# A minibinder against a SnoaL-like protein from Bacillales

The starting design was a 65-residue minibinder that laid two strands and a helix against a SnoaL-like domain-containing protein from Bacillales.

Target sequence: MEKSLDSVQSRTSEVFDAFRHALETGDTADFLKQVTEDFHFFVPLPLEGWNHKQEGKGRFEELVRFERSVFQMQLTPLIVLEDDDNGMVVFRSEGSLNGRHFSNELAIVFEFEGERTRCFREYVGMPLKNYENP

Starting binder sequence: SEPITLFVTTEEMSDGSFLSIVISNDDSEEELEKFFEKLENAEDEEEMNKIAEEHFKAFLERIMQ

This is the structural model for those sequences.
Amino acid sequence: MEKSLDSVQSRTSEVFDAFRHALETGDTADFLKQVTEDFHFFVPLPLEGWNHKQEGKGRFEELVRFERSVFQMQLTPLIVLEDDDNGMVVFRSEGSLNGRHFSNELAIVFEFEGERTRCFREYVGMPLKNYENP
Amino acid sequence: SEPITLFVTTEEMSDGSFLSIVISNDDSEEELEKFFEKLENAEDEEEMNKIAEEHFKAFLERIMQ
Repeated sequence: MEKSLDSVQSRTSEVFDAFRHALETGDTADFLKQVTEDFHFFVPLPLEGWNHKQEGKGRFEELVRFERSVFQMQLTPLIVLEDDDNGMVVFRSEGSLNGRHFSNELAIVFEFEGERTRCFREYVGMPLKNYENP
Repeated sequence: SEPITLFVTTEEMSDGSFLSIVISNDDSEEELEKFFEKLENAEDEEEMNKIAEEHFKAFLERIMQ
């Protein structure tokens, strides 16, 4: 086994770490090294231009610039799962802007082609904290 | 203080675009009622997307002040 059993989820953890680094710092290089030439993605943003399939490495750079222009965020992985073709990370996104604190739980699903990522999709999770205080 | 939290639902539209409804715990009851009334009265998917976009932009503008 070329990778240890401890690294069965390493492909997912590695791409998520690169995704996190891009969002936290603006440095997209590690993430873009891990995607295919036909890389595409989907994000749940209700904005013209973002409400459909997004294609290419350059478009991901635009996403990072946009999100960083609005939020200073930190991403914390909570759950990492992987099967033969897919990786999923449930994570918390926390940040602040003008003294206002933000917190959401999200999931991202990476679709792999070998060791490279062909697609990702983001989902905003249920804010369980709000439901625990009825 | 409690953090701002987003609530999101997303539906794929017939033209392949997505309708994402984003609201927050920072929205007032009045703002939410007006927003959903506009969505209910929308004539088509394009208008729904514009309404969703306007609400999200207003939220962003509010938090950036």

The binder's first strand paired with a target strand, through backbone hydrogen bonds from I4 to the target's H101 and S103. Its second strand and second helix met the target loop running from P44 to H52, and the far end of that helix reached the target's L97 and N98. All structures and outcomes here were computed from models of the interface, not measured. Each variant was made by mutating the parent, meaning the best binder up to that point.

## Around the target's P44 to H52 loop

The first variant combined F to Y at position 7 with E to R at position 53. F7 had rested on the target's P127, while E53 had touched the target's L47 and hydrogen-bonded to the backbone of E48, close to its like charge. The pair's predicted effect was to reduce binding. No reliable pose emerged, leaving it unclear why a seemingly sensible charge swap and an added hydroxyl fared worse together.

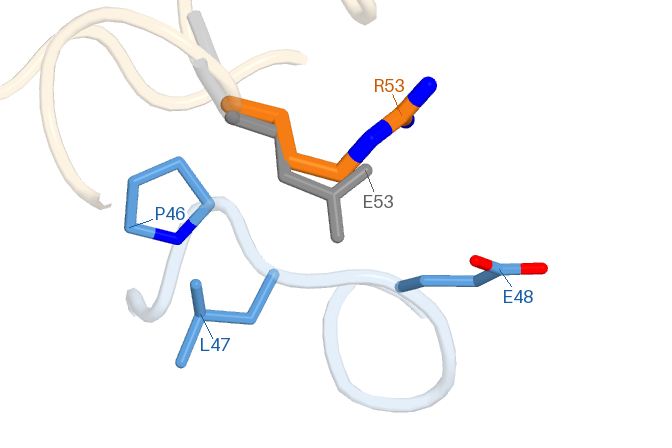
E to R at position 53 beside target P46, L47 and E48, with the old side chain gray, the new one orange and target residues blue. The close-ups each come from a single predicted structure, whose polar contacts are dashed; the text follows the consensus of the predictions, so the two can differ.

In the second helix, F to V at position 56 came with K to I at position 57. F56 had covered the target's L45, P46 and L47, and K57 had also leaned on L47. This variant was expected to bind far less tightly than the parent. Its placement was uncertain, but valine may have been too small to cover the loop, and both new residues are beta-branched, which helices tend to disfavor.

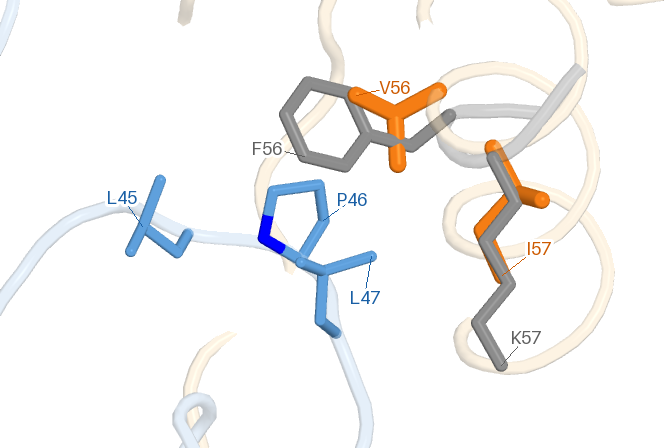
F to V at position 56 and K to I at position 57, with target L45, P46 and L47.

S to E at position 20 changed a second-strand residue that lay against the target's P44 and P46. The computed binding call was an improvement, and the variant became the parent. E20 kept both contacts and added the target's L45, probably because its longer side chain reached more of the loop.

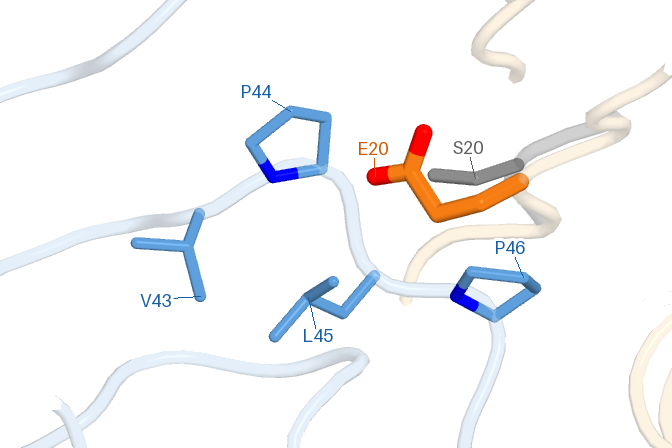
S to E at position 20, with target V43, P44, L45 and P46.

On the same strand, S to W at position 17 replaced a residue that only grazed the target's N51 and H52. Predicted binding under this mutation was severely impaired. The model found no dependable pose, perhaps because the large ring lacked room beside the loop.

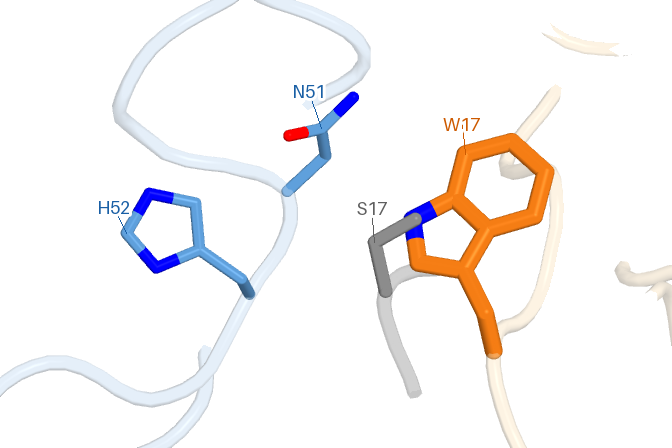
S to W at position 17, overlaid on the parent's pose, with target N51 and H52.

E to K at position 20 reversed the charge lying against the target's P44, L45 and P46. What this did, in the prediction, was sharply reduce binding. The complex could not be placed reliably. Lysine is also long, so reach alone apparently did not explain glutamate's advantage, and these uncharged neighbors offered no clear reason for a charge preference.

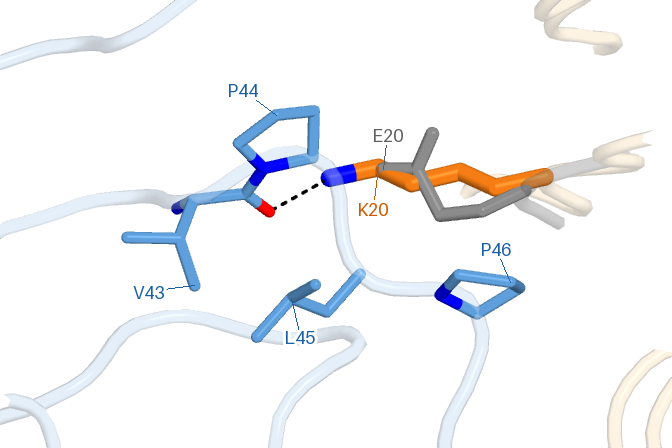
E to K at position 20, with target V43, P44, L45 and P46.

## The target's R100 to N104 strand and the loops across the site

P to L at position 3 was paired with K to T at position 57. P3 had sat on the target's H101, F102 and S103, and K57 on its L47. The variant was predicted to hold the target much less tightly than the parent. It had no trustworthy pose, and losing either proline's rigidity or lysine's long nonpolar stem could have been responsible.

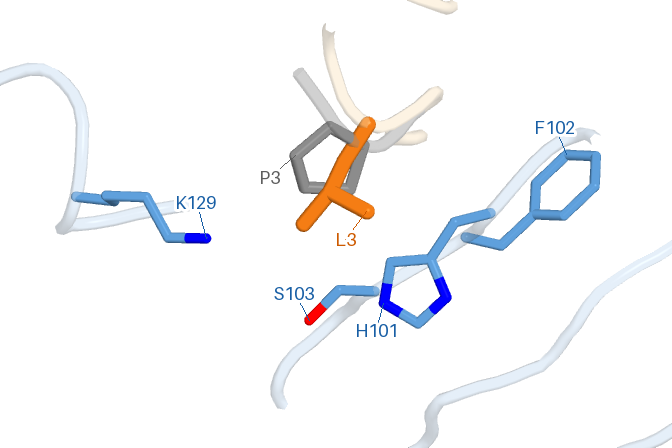
P to L at position 3, overlaid on the parent's pose, with target H101, F102, S103 and K129.

E to S at position 20 came with N to Q at position 49. E20 had contacted the target's P44, L45 and P46, while N49 had scarcely reached its N51. Modelled binding came out improved, and both mutations were carried forward. S20 gave up the L45 contact, Q49 hydrogen-bonded to the target's N51, and the binder's Q65 gained a backbone hydrogen bond to the target's N98. Because restoring serine left Q49 as the only difference from the start, the gain over that design belonged to glutamine, whose extra methylene probably brought its amide within reach.

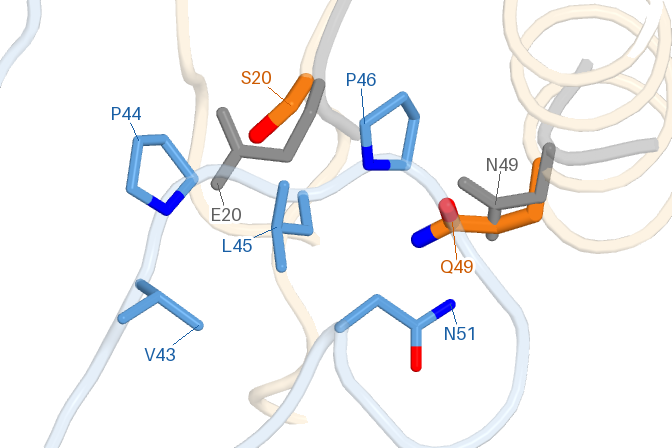
E to S at position 20 and N to Q at position 49, with target V43 to P46 and N51.

D to I at position 26 was combined with I to V at position 63. D26 had formed a salt bridge with the target's R100, and I63 had nestled against its L97 and F102, with a backbone hydrogen bond to N98. Computed binding was greatly impaired. With no credible pose, the loss of the charge pair could not be separated from the shrinking of a hydrophobic side chain.

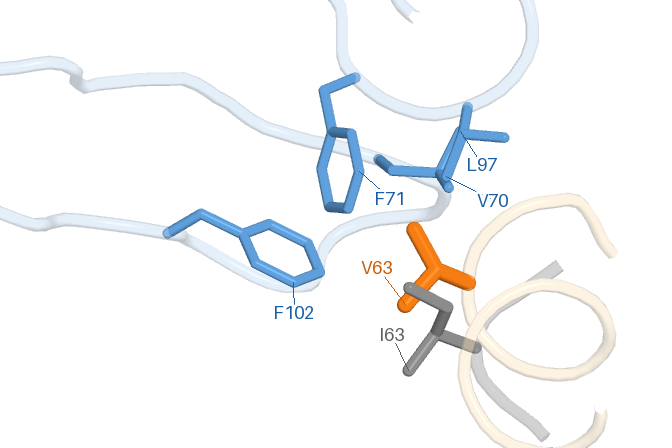
I to V at position 63, overlaid on the parent's pose, with target V70, F71, L97 and F102.

E to Y at position 2 replaced a loop residue that formed a salt bridge with the target's K129. Its modelled effect was to reduce binding. Y2 only brushed the target's H101, and the binder's M64 lost touch with the target's V70. A bulky ring with little to rest on may have suited this spot poorly.

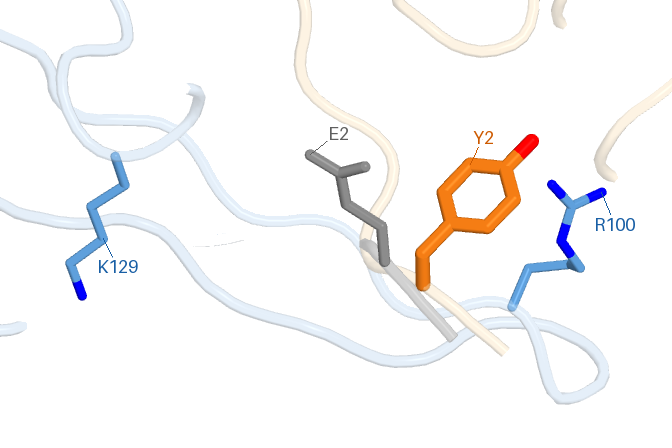
E to Y at position 2, with target R100 and K129.

T to H at position 5 accompanied L to I at position 60. In the parent, T5 touched the target's P127, and L60 skimmed its F66, V70 and F71. The variant was expected to bind about as well as the parent, which was retained. H5 lay against the target's P127 and S103 and hydrogen-bonded to the S103 backbone, while I60 met the target's L97. Other contacts appeared at target F102 and R100 and disappeared at E48, L45 and V70, so gains and losses may have cancelled.

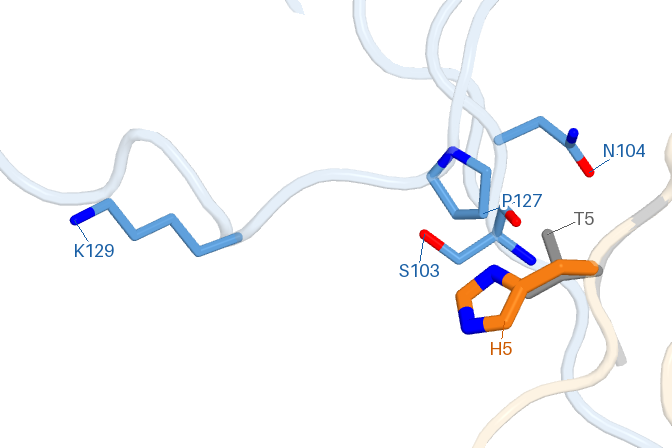
T to H at position 5, with target S103, N104, P127 and K129.

V to F at position 22 enlarged a second-strand residue resting on the target's P46. The predicted call was binding much weaker than the parent's. F22 spread over the target's P44, L45 and P46, but binder E53 no longer packed against target E48, nor binder M64 against target V70. The ring may have won its local contacts by displacing the helix.

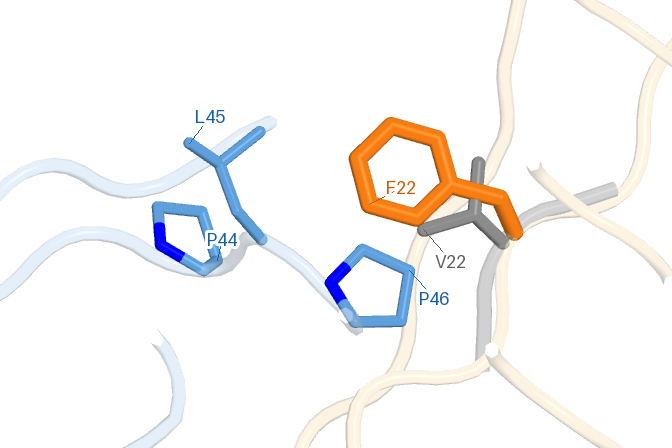
V to F at position 22, with target P44, L45 and P46.

## The binder's termini and second helix

P to K at position 3 came with D to Q at position 26. P3 had lain along the target's H101 to S103, and D26 had paired with its R100. Predicted binding was heavily impaired, and no convincing pose was found. Neutralizing the aspartate and adding a positive charge near the target's K129 were both plausible causes.

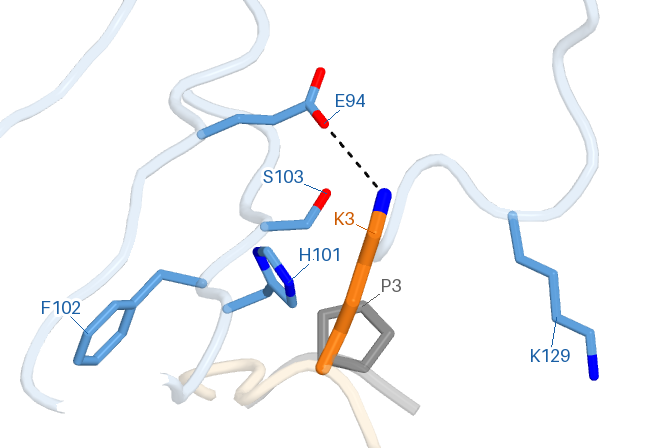
P to K at position 3, with target E94, H101, F102, S103 and K129.

E to D at position 2 shortened the side chain that paired with the target's K129. This basically left predicted binding as it was, and the parent stayed. D2 had no stable target contact, suggesting that the salt bridge mattered little and that tyrosine had fared worse for another reason.

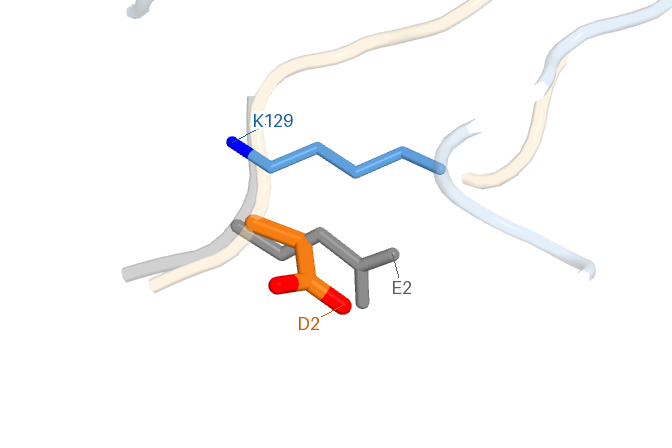
E to D at position 2, with target K129.

Q to M at position 65 altered the C-terminal residue, which made a backbone hydrogen bond to the target's N98. The variant was predicted to bind about as tightly as the parent and was not adopted. M65 made only glancing contact with N98, and binder M64 left target V70, so these terminal contacts probably contributed little.

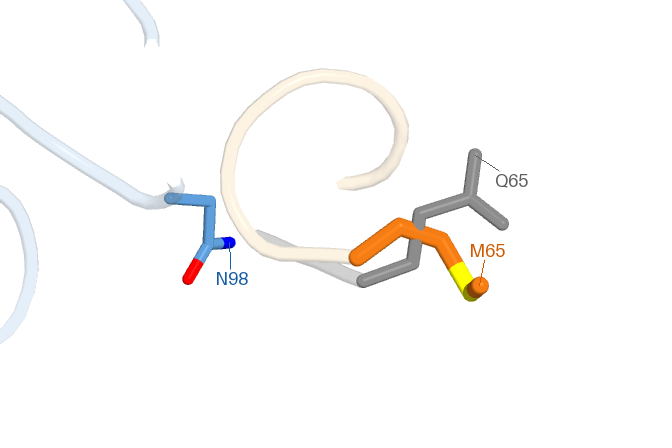
Q to M at position 65, with target N98.

P to D at position 3 was joined by I to T at position 4. P3 had touched the target's H101 to S103, and I4 had leaned on its R100 and F102 while pairing with that strand. Binding was computed to be weaker than the parent's. D3 touched only H101. T4 kept its contacts and added a hydrogen bond to target R100, and other binder residues gained contacts with target N104, N130 and R100. The additions apparently could not repay the loss of proline's shape or isoleucine's nonpolar bulk.

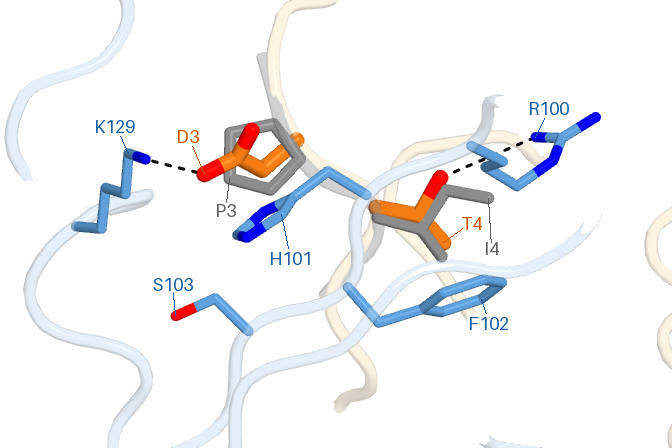
P to D at position 3 and I to T at position 4, with target R100 to S103 and K129.

F to Y at position 56 came with M to Q at position 64. F56 had covered the target's L45 to L47, while M64 had touched its V70 and made a backbone hydrogen bond to N98. Predicted binding was improved, and this variant became the parent. Y56 covered the same residues, whereas Q64 only skimmed the target's S69, V70, L97 and N98. Binder L60 settled onto target V70, and binder E53 stopped packing against target E48. Keeping the ring probably preserved the fit at the loop, but neither mutation could be credited alone.

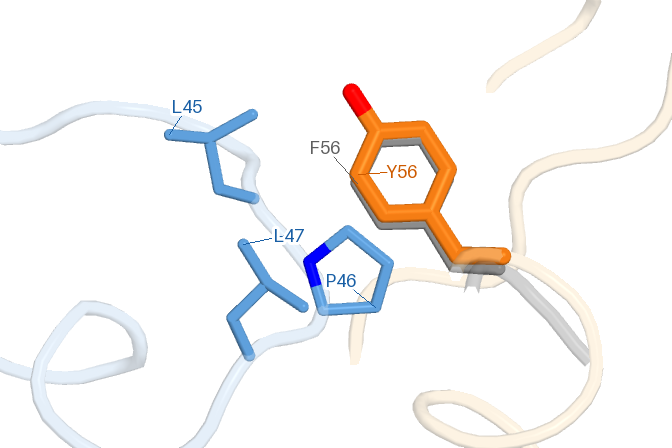
F to Y at position 56, with target L45, P46 and L47.

I to T at position 63 changed a residue set against the target's F71, L97 and F102, with a backbone hydrogen bond to N98. The modelled effect was a steep reduction in binding. T63 touched the target's L97 and R100 and hydrogen-bonded to N98, but no longer reached F71 or F102. Binder I4 and F59 gained contact with target L97, while L60 lost target V70 and Q65 its bond to target N98. A small polar residue probably left this hydrophobic patch underfilled.

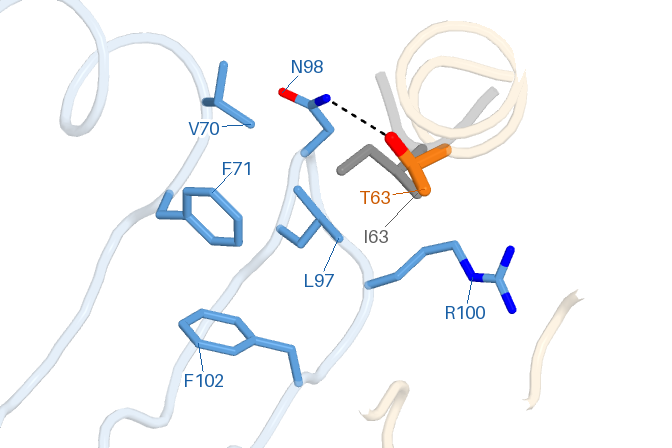
I to T at position 63, with target V70, F71, L97, N98, R100 and F102.

## The whole interface

The best design carried N to Q at position 49, F to Y at position 56 and M to Q at position 64. It had a confidently modelled interface and was predicted to bind far better than the start.

Final binder sequence: SEPITLFVTTEEMSDGSFLSIVISNDDSEEELEKFFEKLENAEDEEEMQKIAEEHYKAFLERIQQ

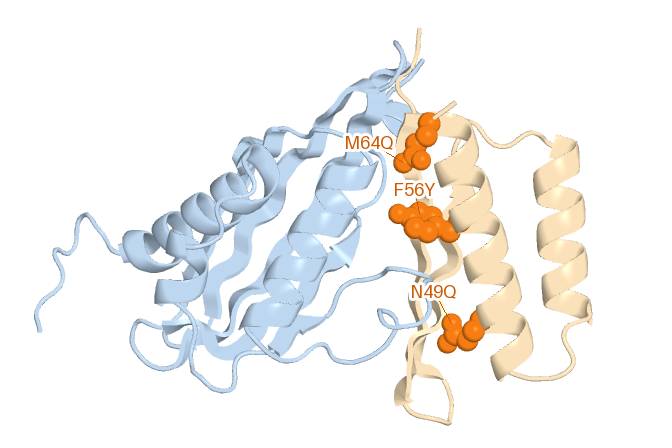
The final complex, with the target pale blue, the binder pale orange and side chains that differ from the start as orange spheres.

The predictions favored a binder strand paired with the target's H101 to S103, led by proline at position 3 and nonpolar isoleucine at 4, with aspartate at 26 facing the target's R100. These positions were changed only in paired mutations, so their separate importance remained uncertain. At the target's P44 to H52 loop, the favored binder had an aromatic ring at 56, a long side chain at 57, compact valine at 22 and glutamine at 49 to reach the target's N51. Position 20 accepted serine or glutamate. The target's F71, L97 and F102 patch was best served by a full-sized hydrophobic residue at binder position 63.

The predictions argued against bulky rings at binder positions 17 and 22, lysine at 20 and a small polar residue at 63. They also gave no reason to chase extra contacts at the expense of the existing hydrophobic fit.